Client: Which surface of the target does this minibinder cover? The target is a PKD domain of human polycystin-1.

Target sequence: VTSIKVNGSLGLELQQPYLFSAVGRGRPASYLWDLGDGGWLEGPEVTHAYNSTGDFTVRVAGWNEVSRSEAWLNVTVKRRVRGL

Starting binder, 94 residues: SRLIRLRGYPTKKEIEDRLKKLKPGDRLLIDMSKDEKDYSGLEGRLAKKSKKEQKKIMKKIEKIAKKYNADVFAMIDKKRDREAILFRKKKKSQ

Modelled complex:
């Protein structure tokens, strides 16, 4: 795992689901996501909606029997804004 | 495959009982982000322990996982007082 991809921009809308994908070479057997808001998920891709505004650090760890690695992504969650 | 999710700090027996029931590829996620009220289980909150103590406890957890043909990983956030442990039952053991 070398990076995190989100389906959209890093400015996220409150209560909208977004797809987060772990990016990297190799074949991790397991993935653990810390969404930064108290949510924990597993898998190479996860869907998550934030229920609070603010800045969050998304972390993912991928591992197998021979290797472990982690990646981070900072996102900002805002209320929906009319005209944007 | 299935994901079984527990919150709090389960006892060693509770972890072992769940690991016994996992089919290959199933996962057990232990969300230990609950506050001080959940003191049952694996020697308390990893996030509040030193790195040396964390390593010692993680060795015990890895031993339990190996006993039941599973791998395990823990993620600890001391700053936000959050932690989780994920077990995965291996599909093909030695």
């Amino acid at each position: 795992v070398t990076s995190i991809k989100v389906n959209g921009s890093l400015g996220l809308e409150l209560q909208q689901p977004y797809l987060f994908s772990a990016v990297g070479r190799g074949r991790p057997a397991s993935y653990l996501w810390d969404l930064g808001d108290g949510g924990w998920l597993e898998g190479p891709e996860v869907t998550h909606a934030y229920n609070s505004t603010g800045d969050f650090t998304v972390r993912v760890a991928g591992w197998n029997e021979v290797s472990r690695s982690e990646a981070w992504l900072n996102v900002t969650v805002k209320r929906r804004v009319r005209g944007l | 495959s299935r994901l079984i999710r527990l919150r709090g700090y389960p006892t060693k027996k509770e972890i072992e009982d769940r690991l016994k029931k996992l089919k290959p590829g199933d996962r057990l996620l232990i969300d230990m982000s609950k506050d001080e009220k959940d003191y049952s289980g694996l020697e308390g909150r990893l996030a509040k322990k030193s790195k040396k103590e964390q390593k010692k406890i993680m060795k015990k957890i890895e031993k339990i996982a190996k006993k039941y043909n599973a791998d395990v990983f823990a993620m600890i956030d001391k700053k936000r007082d959050r932690e989780a442990i994920l077990f995965r039952k291996k599909k093909k053991s030695q």

Consultant: It covers a face made mostly of strands, where the target's hydrophobic L32, W40, A61 and W63 lie among charged D34, E42, R59 and R68. The binder meets it chiefly with side chains from its own four strands. All structures and outcomes here are computed predictions, not measurements.

Client: The starting binder is our working design, then. As a first step, does F73M make it attach better?

Consultant: No, it is predicted to attach about as before. On binder strand 3, methionine rests against the target's A61, W63 and R68 just as phenylalanine does, which suggests that a flexible hydrophobic chain can stand in for the ring. A new salt bridge from binder E62 to target R68 brings no net benefit, and F73 stays.

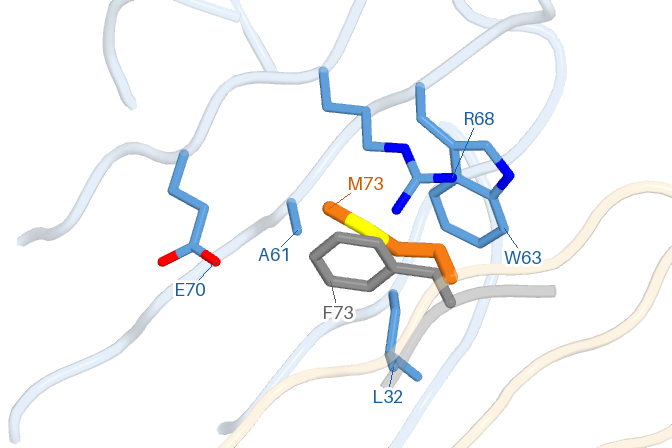
F73M beside target L32, A61, W63, R68 and E70, with the old side chain gray, the new one orange and target residues blue. Dashes in these pictures mark polar contacts in a single prediction; a bond that most other predictions lack is treated as absent in the text.

Client: How does R27K/F73L affect the bound state?

Consultant: Its modelled stability is essentially unaltered, so neither mutation is kept. Lysine on strand 2 preserves arginine's salt bridge to target E42 and its hydrogen bond to the backbone of target A29. Leucine still touches the target's W63 and R68, trading A61 for L32. Both replacements seem to conserve the chemistry these sites use.

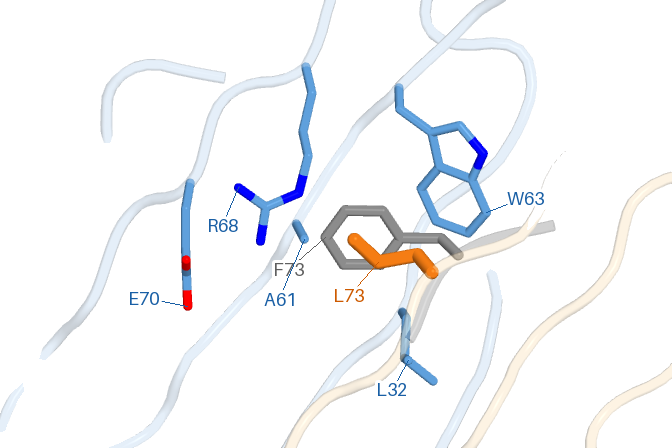
F73L among target L32, A61, W63, R68 and E70.

Client: Does the R80K variant bind more tightly or more loosely than the working design?

Consultant: Neither; it is expected to bind about as well. This loop arginine only grazes the target's G36 and T57, and lysine grazes G36 alone. With the charge conserved and so little contact, there is probably little at stake. The working design is unchanged.

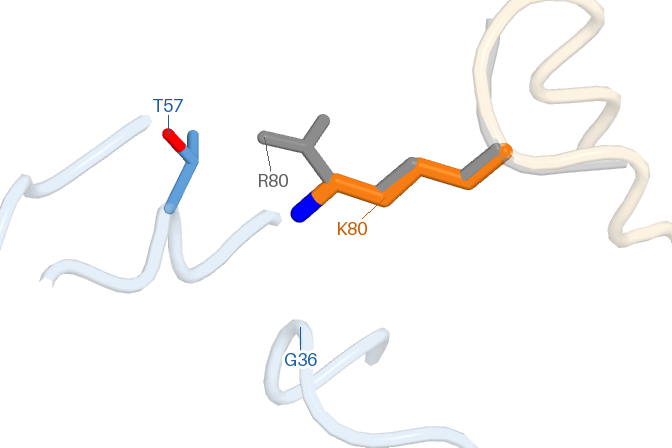
R80K near target G36 and T57.

Client: Does the binder attach better after K21L/F73M?

Consultant: No, predicted attachment is much the same, and the pair is left behind. Position 21, in helix 1, has no lasting contact with the target as either lysine or leucine. Methionine again takes over phenylalanine's place against the target's A61, W63 and R68.

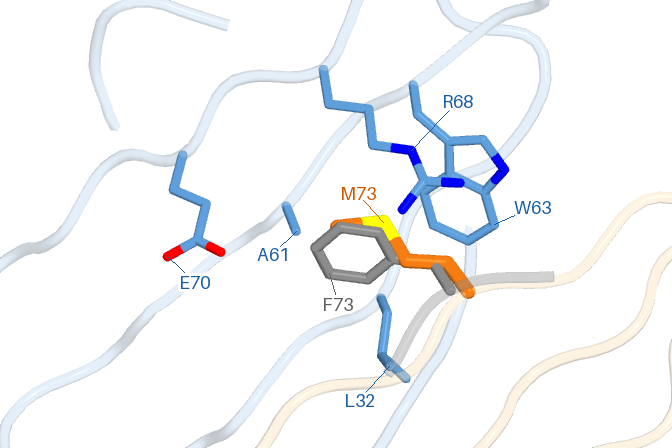
F73M facing target L32, A61, W63, R68 and E70.

Client: What does I64L/A70F/V72L do to the bound state?

Consultant: It is destabilised in the prediction, so the set is dropped. Beforehand, binder I64 in helix 2 and A70 on strand 3 make no regular target contact, while V72 just brushes the target's W63 and R68. The variant cannot be placed reliably, so contacts offer no explanation. Added bulk may disturb the binder's own packing.

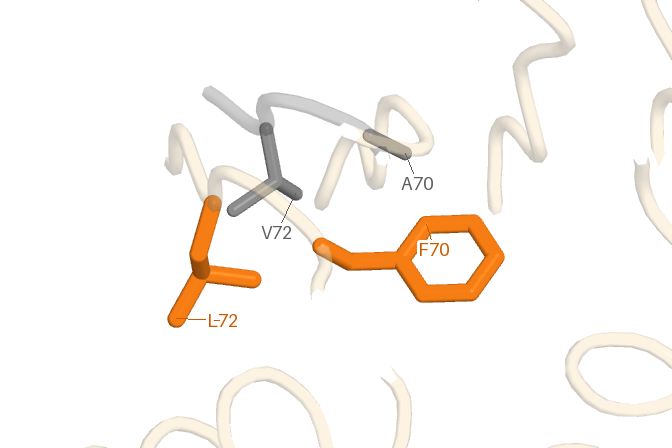
V72L and A70F, with no target residue near enough to draw.

Client: Is binding tighter or looser with V72A?

Consultant: Neither, by the prediction, and V72 stays. Alanine gives up valine's faint touch on target W63 and remains at the fringe of target R68. This side chain apparently contributes little to the interface, since trimming it costs nothing evident.

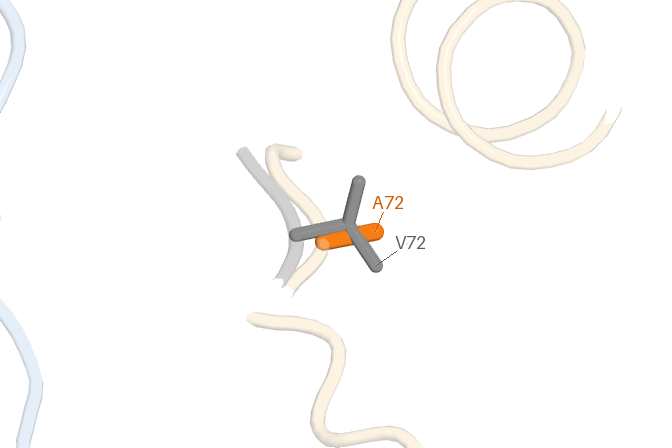
V72A, with no target residue close enough to show.

Client: Does D31I/M75H improve attachment?

Consultant: No, the binder is predicted to attach less well, and neither is kept. Isoleucine on strand 2 still touches target W40 but cannot make aspartate's hydrogen bond to it. On strand 3, binder M75 spans the target's L32, D34, W40, R59, V60 and A61, whereas histidine loses the nonpolar L32, V60 and A61. Either loss could matter.

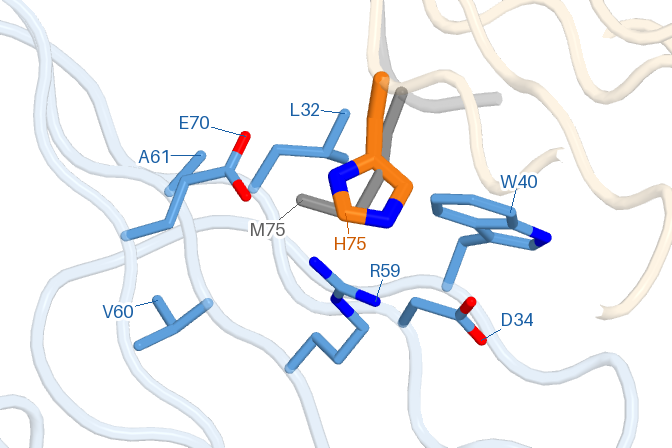
M75H amid target L32, D34, W40, R59, V60, A61 and E70.

Client: What is the impact of M75H alone on the bound state?

Consultant: The modelled complex is greatly destabilised, with no dependable binding arrangement, so M75 stays. This step isolates the position: methionine's flexible, nonpolar chain probably fits between the target's L32, W40 and R59 in a way that a rigid, polar ring cannot. The contacts do not explain why the loss is milder alongside D31I.

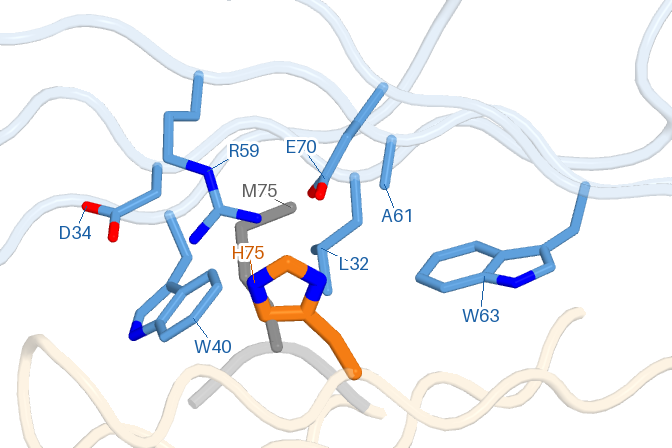
M75H with target L32, D34, W40, R59, A61, W63 and E70.

Client: Does F73L/D77Y/A84I bind more tightly or more loosely?

Consultant: Far more loosely, the prediction says, and it is discarded. In the working design, D77 on strand 3 lies near target D34, and A84 on strand 4 sits against target W40. The new contacts are too uncertain to read. Since F73L is tolerated alongside R27K, crowding by tyrosine or isoleucine is the likelier cause, though neither is isolated.

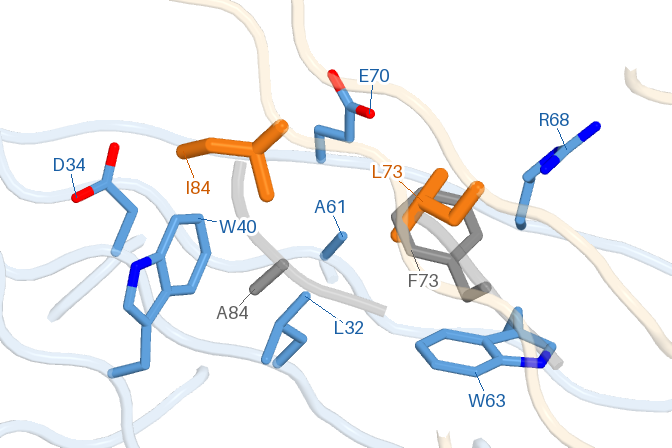
F73L and A84I with target L32, D34, W40, A61, W63, R68 and E70.

Client: After L3N/M75R/A84W, does the binder attach better?

Consultant: No, predicted attachment is much poorer, with no trustworthy placement, and nothing is carried forward. The mutations replace the strand 1 leucine that touches target E42, put a positive charge where methionine meets target L32 and R59, and insert a large ring where alanine meets target W40. Repulsion and crowding are both plausible, but their shares cannot be separated.

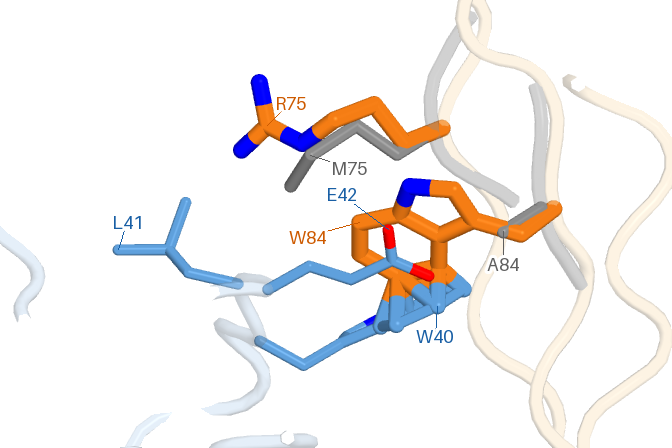
M75R and A84W near target W40, L41 and E42, with the old binder laid onto the new pose.

Client: How does the bound state respond to L3Y/R82S/L86F?

Consultant: It is predicted to be destabilised, so the working design stands. On strand 4, binder R82 forms a salt bridge with target D34, and L86 nestles against the target's L32 and W63. Serine cannot keep that bridge, and rings at binder positions 3 and 86 may fit poorly. The variant's position on the target is unresolved, so these remain guesses.

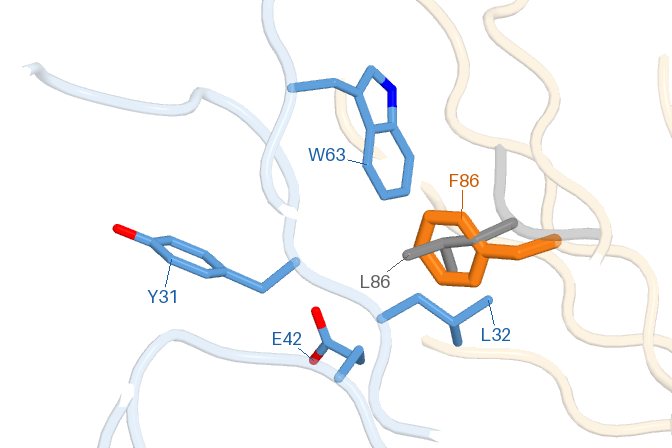
L86F beside target Y31, L32, E42 and W63.

Client: Is D71E/F73M a tighter or a looser binder?

Consultant: Neither; computed binding is about level, and the pair is not adopted. Aspartate on strand 3 hardly reaches the target's S30 and W63, while the longer glutamate meets target E65, a like charge. Methionine holds on to the target's W63 and R68, and binder E62 pairs with that arginine. Small gains and losses may cancel.

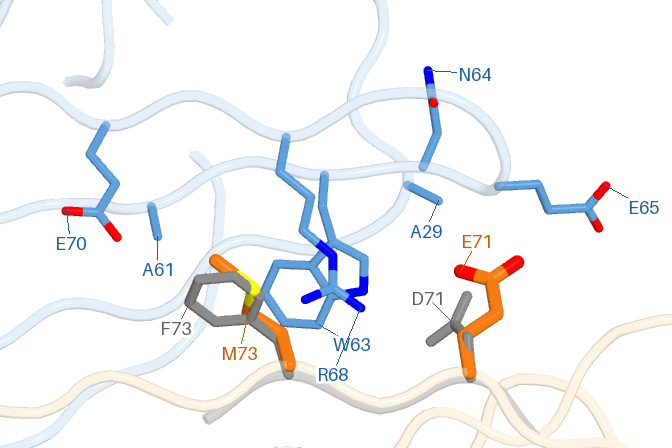
F73M and D71E with target A29, A61, W63, N64, E65, R68 and E70.

Client: Does F73Q/R88H make the binder attach better?

Consultant: No, it is expected to attach about as before, so neither is retained. Glutamine loses target A61 but still lies against the target's W63 and R68, adding a hydrogen bond to the latter. Histidine on strand 4 keeps arginine's hydrogen bond to target S30 while losing target A29. Binder position 73 seems to accept a polar group too, perhaps because it finds a partner there.

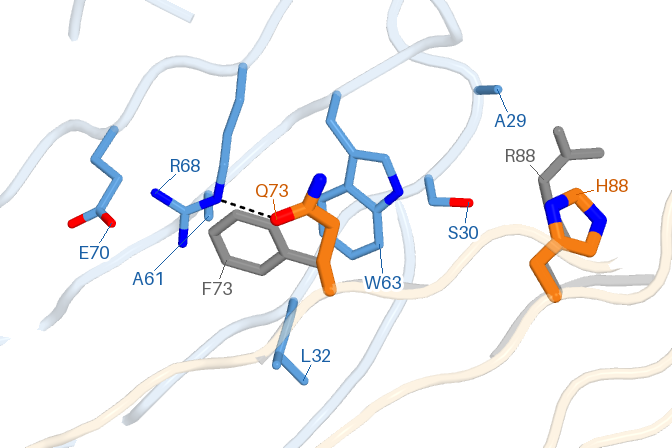
F73Q and R88H with target A29, S30, L32, A61, W63, R68 and E70.

Client: What effect does D71E/A74I have on the bound state?

Consultant: The computed bound state is destabilised and its geometry uncertain, so both are dropped. Binder A74, on strand 3, has no consistent target contact, and D71 has only marginal ones. Because D71E is tolerated with F73M, suspicion falls on isoleucine straining the binder's fold, though the contacts cannot confirm it.

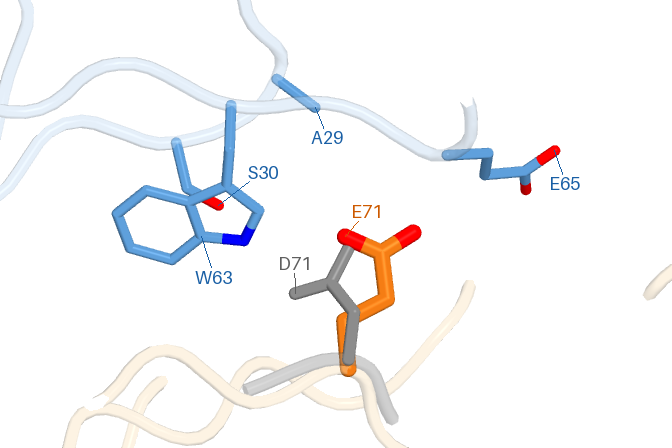
D71E near target A29, S30, W63 and E65.

Client: Does D77N/R82S bind more tightly or more loosely than the working design?

Consultant: Much more tightly in the prediction, and it becomes the working design. Binder D77 holds a negative charge close to target D34; neutral asparagine instead hydrogen-bonds to that aspartate and leans on target W40. Serine gives up arginine's salt bridge to target D34 and hydrogen-bonds to W40, while binder A84 gains contact with target L32.

Relieving the repulsion probably helps, and may make the arginine dispensable. That would fit R82S appearing in a losing set with D77 still present, but the credit here belongs to the pair.

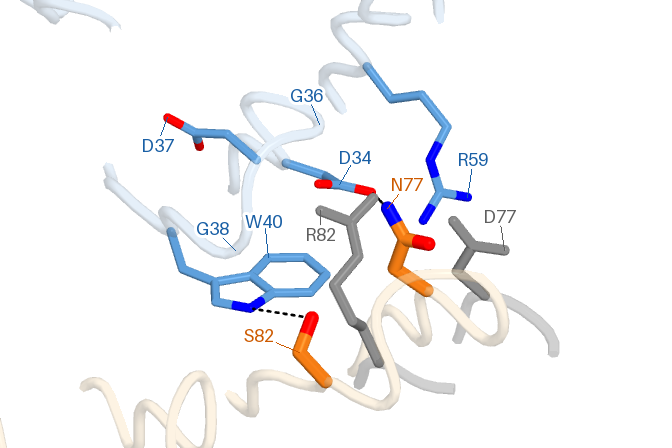
D77N and R82S with target D34, G36, D37, G38, W40 and R59.

Client: From that design, does F73W/S82R improve attachment?

Consultant: No, it is predicted to attach far less well, and both are rejected. Tryptophan spreads further, adding the target's L32 and E70, but the restored arginine only skims the target's G38 and W40 and does not regain its salt bridge. Serine's hydrogen bond goes, and binder D31 and N77 no longer press against target W40. A disturbed fit around that residue may be responsible, though either mutation could cause it.

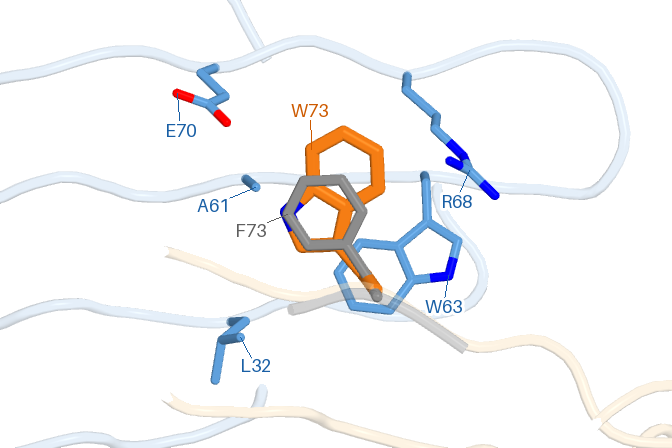
F73W against target L32, A61, W63, R68 and E70.

Client: How would you describe the bound state after N77D/R80K/A84S?

Consultant: Strongly destabilised in the model, with no credible placement, so the set is dropped. In the working design, N77 hydrogen-bonds to target D34, R80 hydrogen-bonds to the backbone of target G36, and A84 touches the target's L32 and W40. Aspartate presumably revives the repulsion, and serine brings a hydroxyl to a nonpolar spot, but this step separates none of the effects.

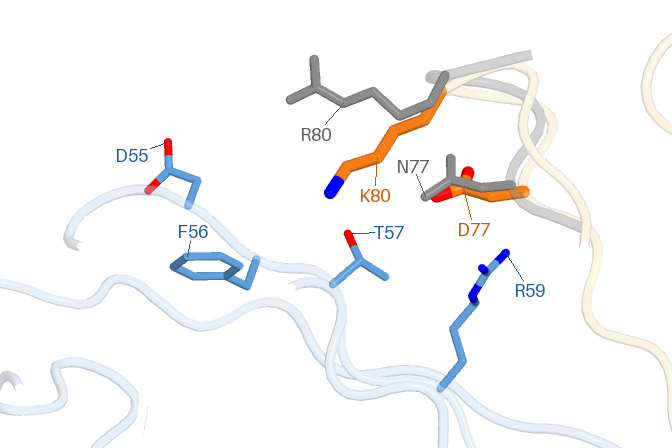
N77D and R80K near target D55, F56, T57 and R59, with the old binder laid onto the new pose.

Client: Is binding tighter or looser with I57T/R80K/E83A?

Consultant: Slightly tighter, as predicted, and all three join the working design. Binder position 57, in helix 2, has no settled target contact either way, and position 83 on strand 4 remains at the edge of target W40. Lysine rests on target G36 without arginine's hydrogen bond. Removing a glutamate might suit the acidic region around the target's D34 and D37, but the contacts give no clear reason for the small gain.

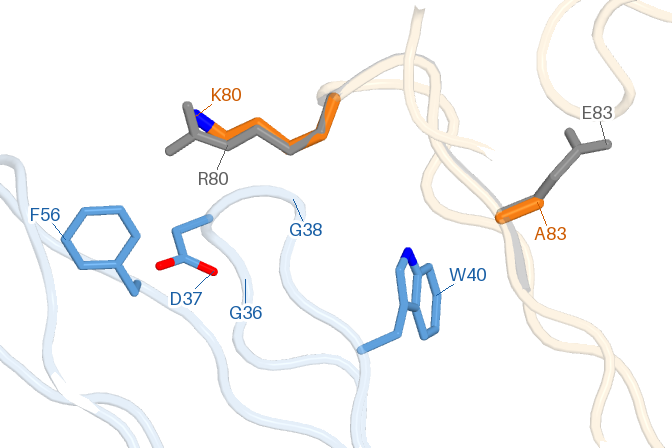
R80K and E83A with target G36, D37, G38, W40 and F56.

Client: Does the binder attach better after K90L?

Consultant: Yes, it is predicted to attach better, and the mutation is kept. This loop lysine forms a salt bridge with target E65 in the starting binder, but has no persistent contact in the working design. Leucine only just reaches that glutamate. The gain belongs to this mutation, although so light a touch does not explain it.

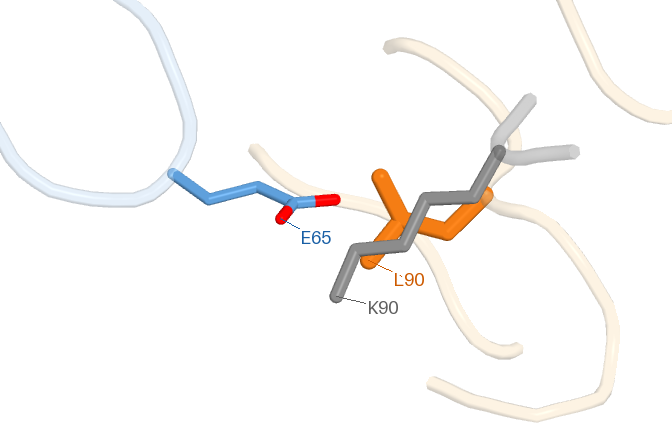
K90L beside target E65.

Client: Which design comes out best overall?

Consultant: The one carrying I57T/D77N/R80K/R82S/E83A/K90L. It is predicted to bind far better than the starting binder, and its interface is modelled with confidence.

Final sequence: SRLIRLRGYPTKKEIEDRLKKLKPGDRLLIDMSKDEKDYSGLEGRLAKKSKKEQKKTMKKIEKIAKKYNADVFAMINKKKDSAAILFRKLKKSQ

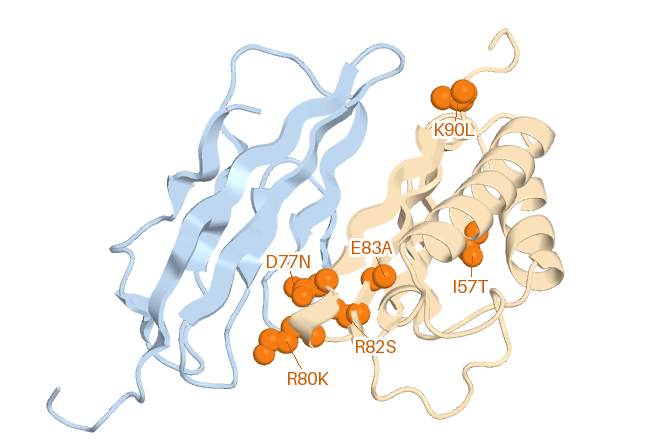
The whole final complex, with the target pale blue, the binder pale orange and side chains that differ from the start as orange spheres.

Client: So what does this target want from a binder?

Consultant: The predictions favor a nonpolar centre over the target's L32, W40 and W63, supplied by the binder's flexible M75, small A84 and L86. Beside the target's D34 and W40, they favor neutral hydrogen-bonding side chains, with binder N77 and S82 together giving the largest gain. Binder position 73 covers the target's W63 and R68 and accepts phenylalanine, methionine, leucine or glutamine. At the rim, arginine or lysine at binder position 27 pairs with target E42, and leucine is preferred to lysine at binder position 90.

They argue against histidine at binder position 75 and, less directly, against an acid facing target D34. Arginine at binder position 75, replacements for A84, the F73W/S82R pair and extra bulk at 70, 72 or 74 also look worth avoiding, though that evidence comes only from combined mutations.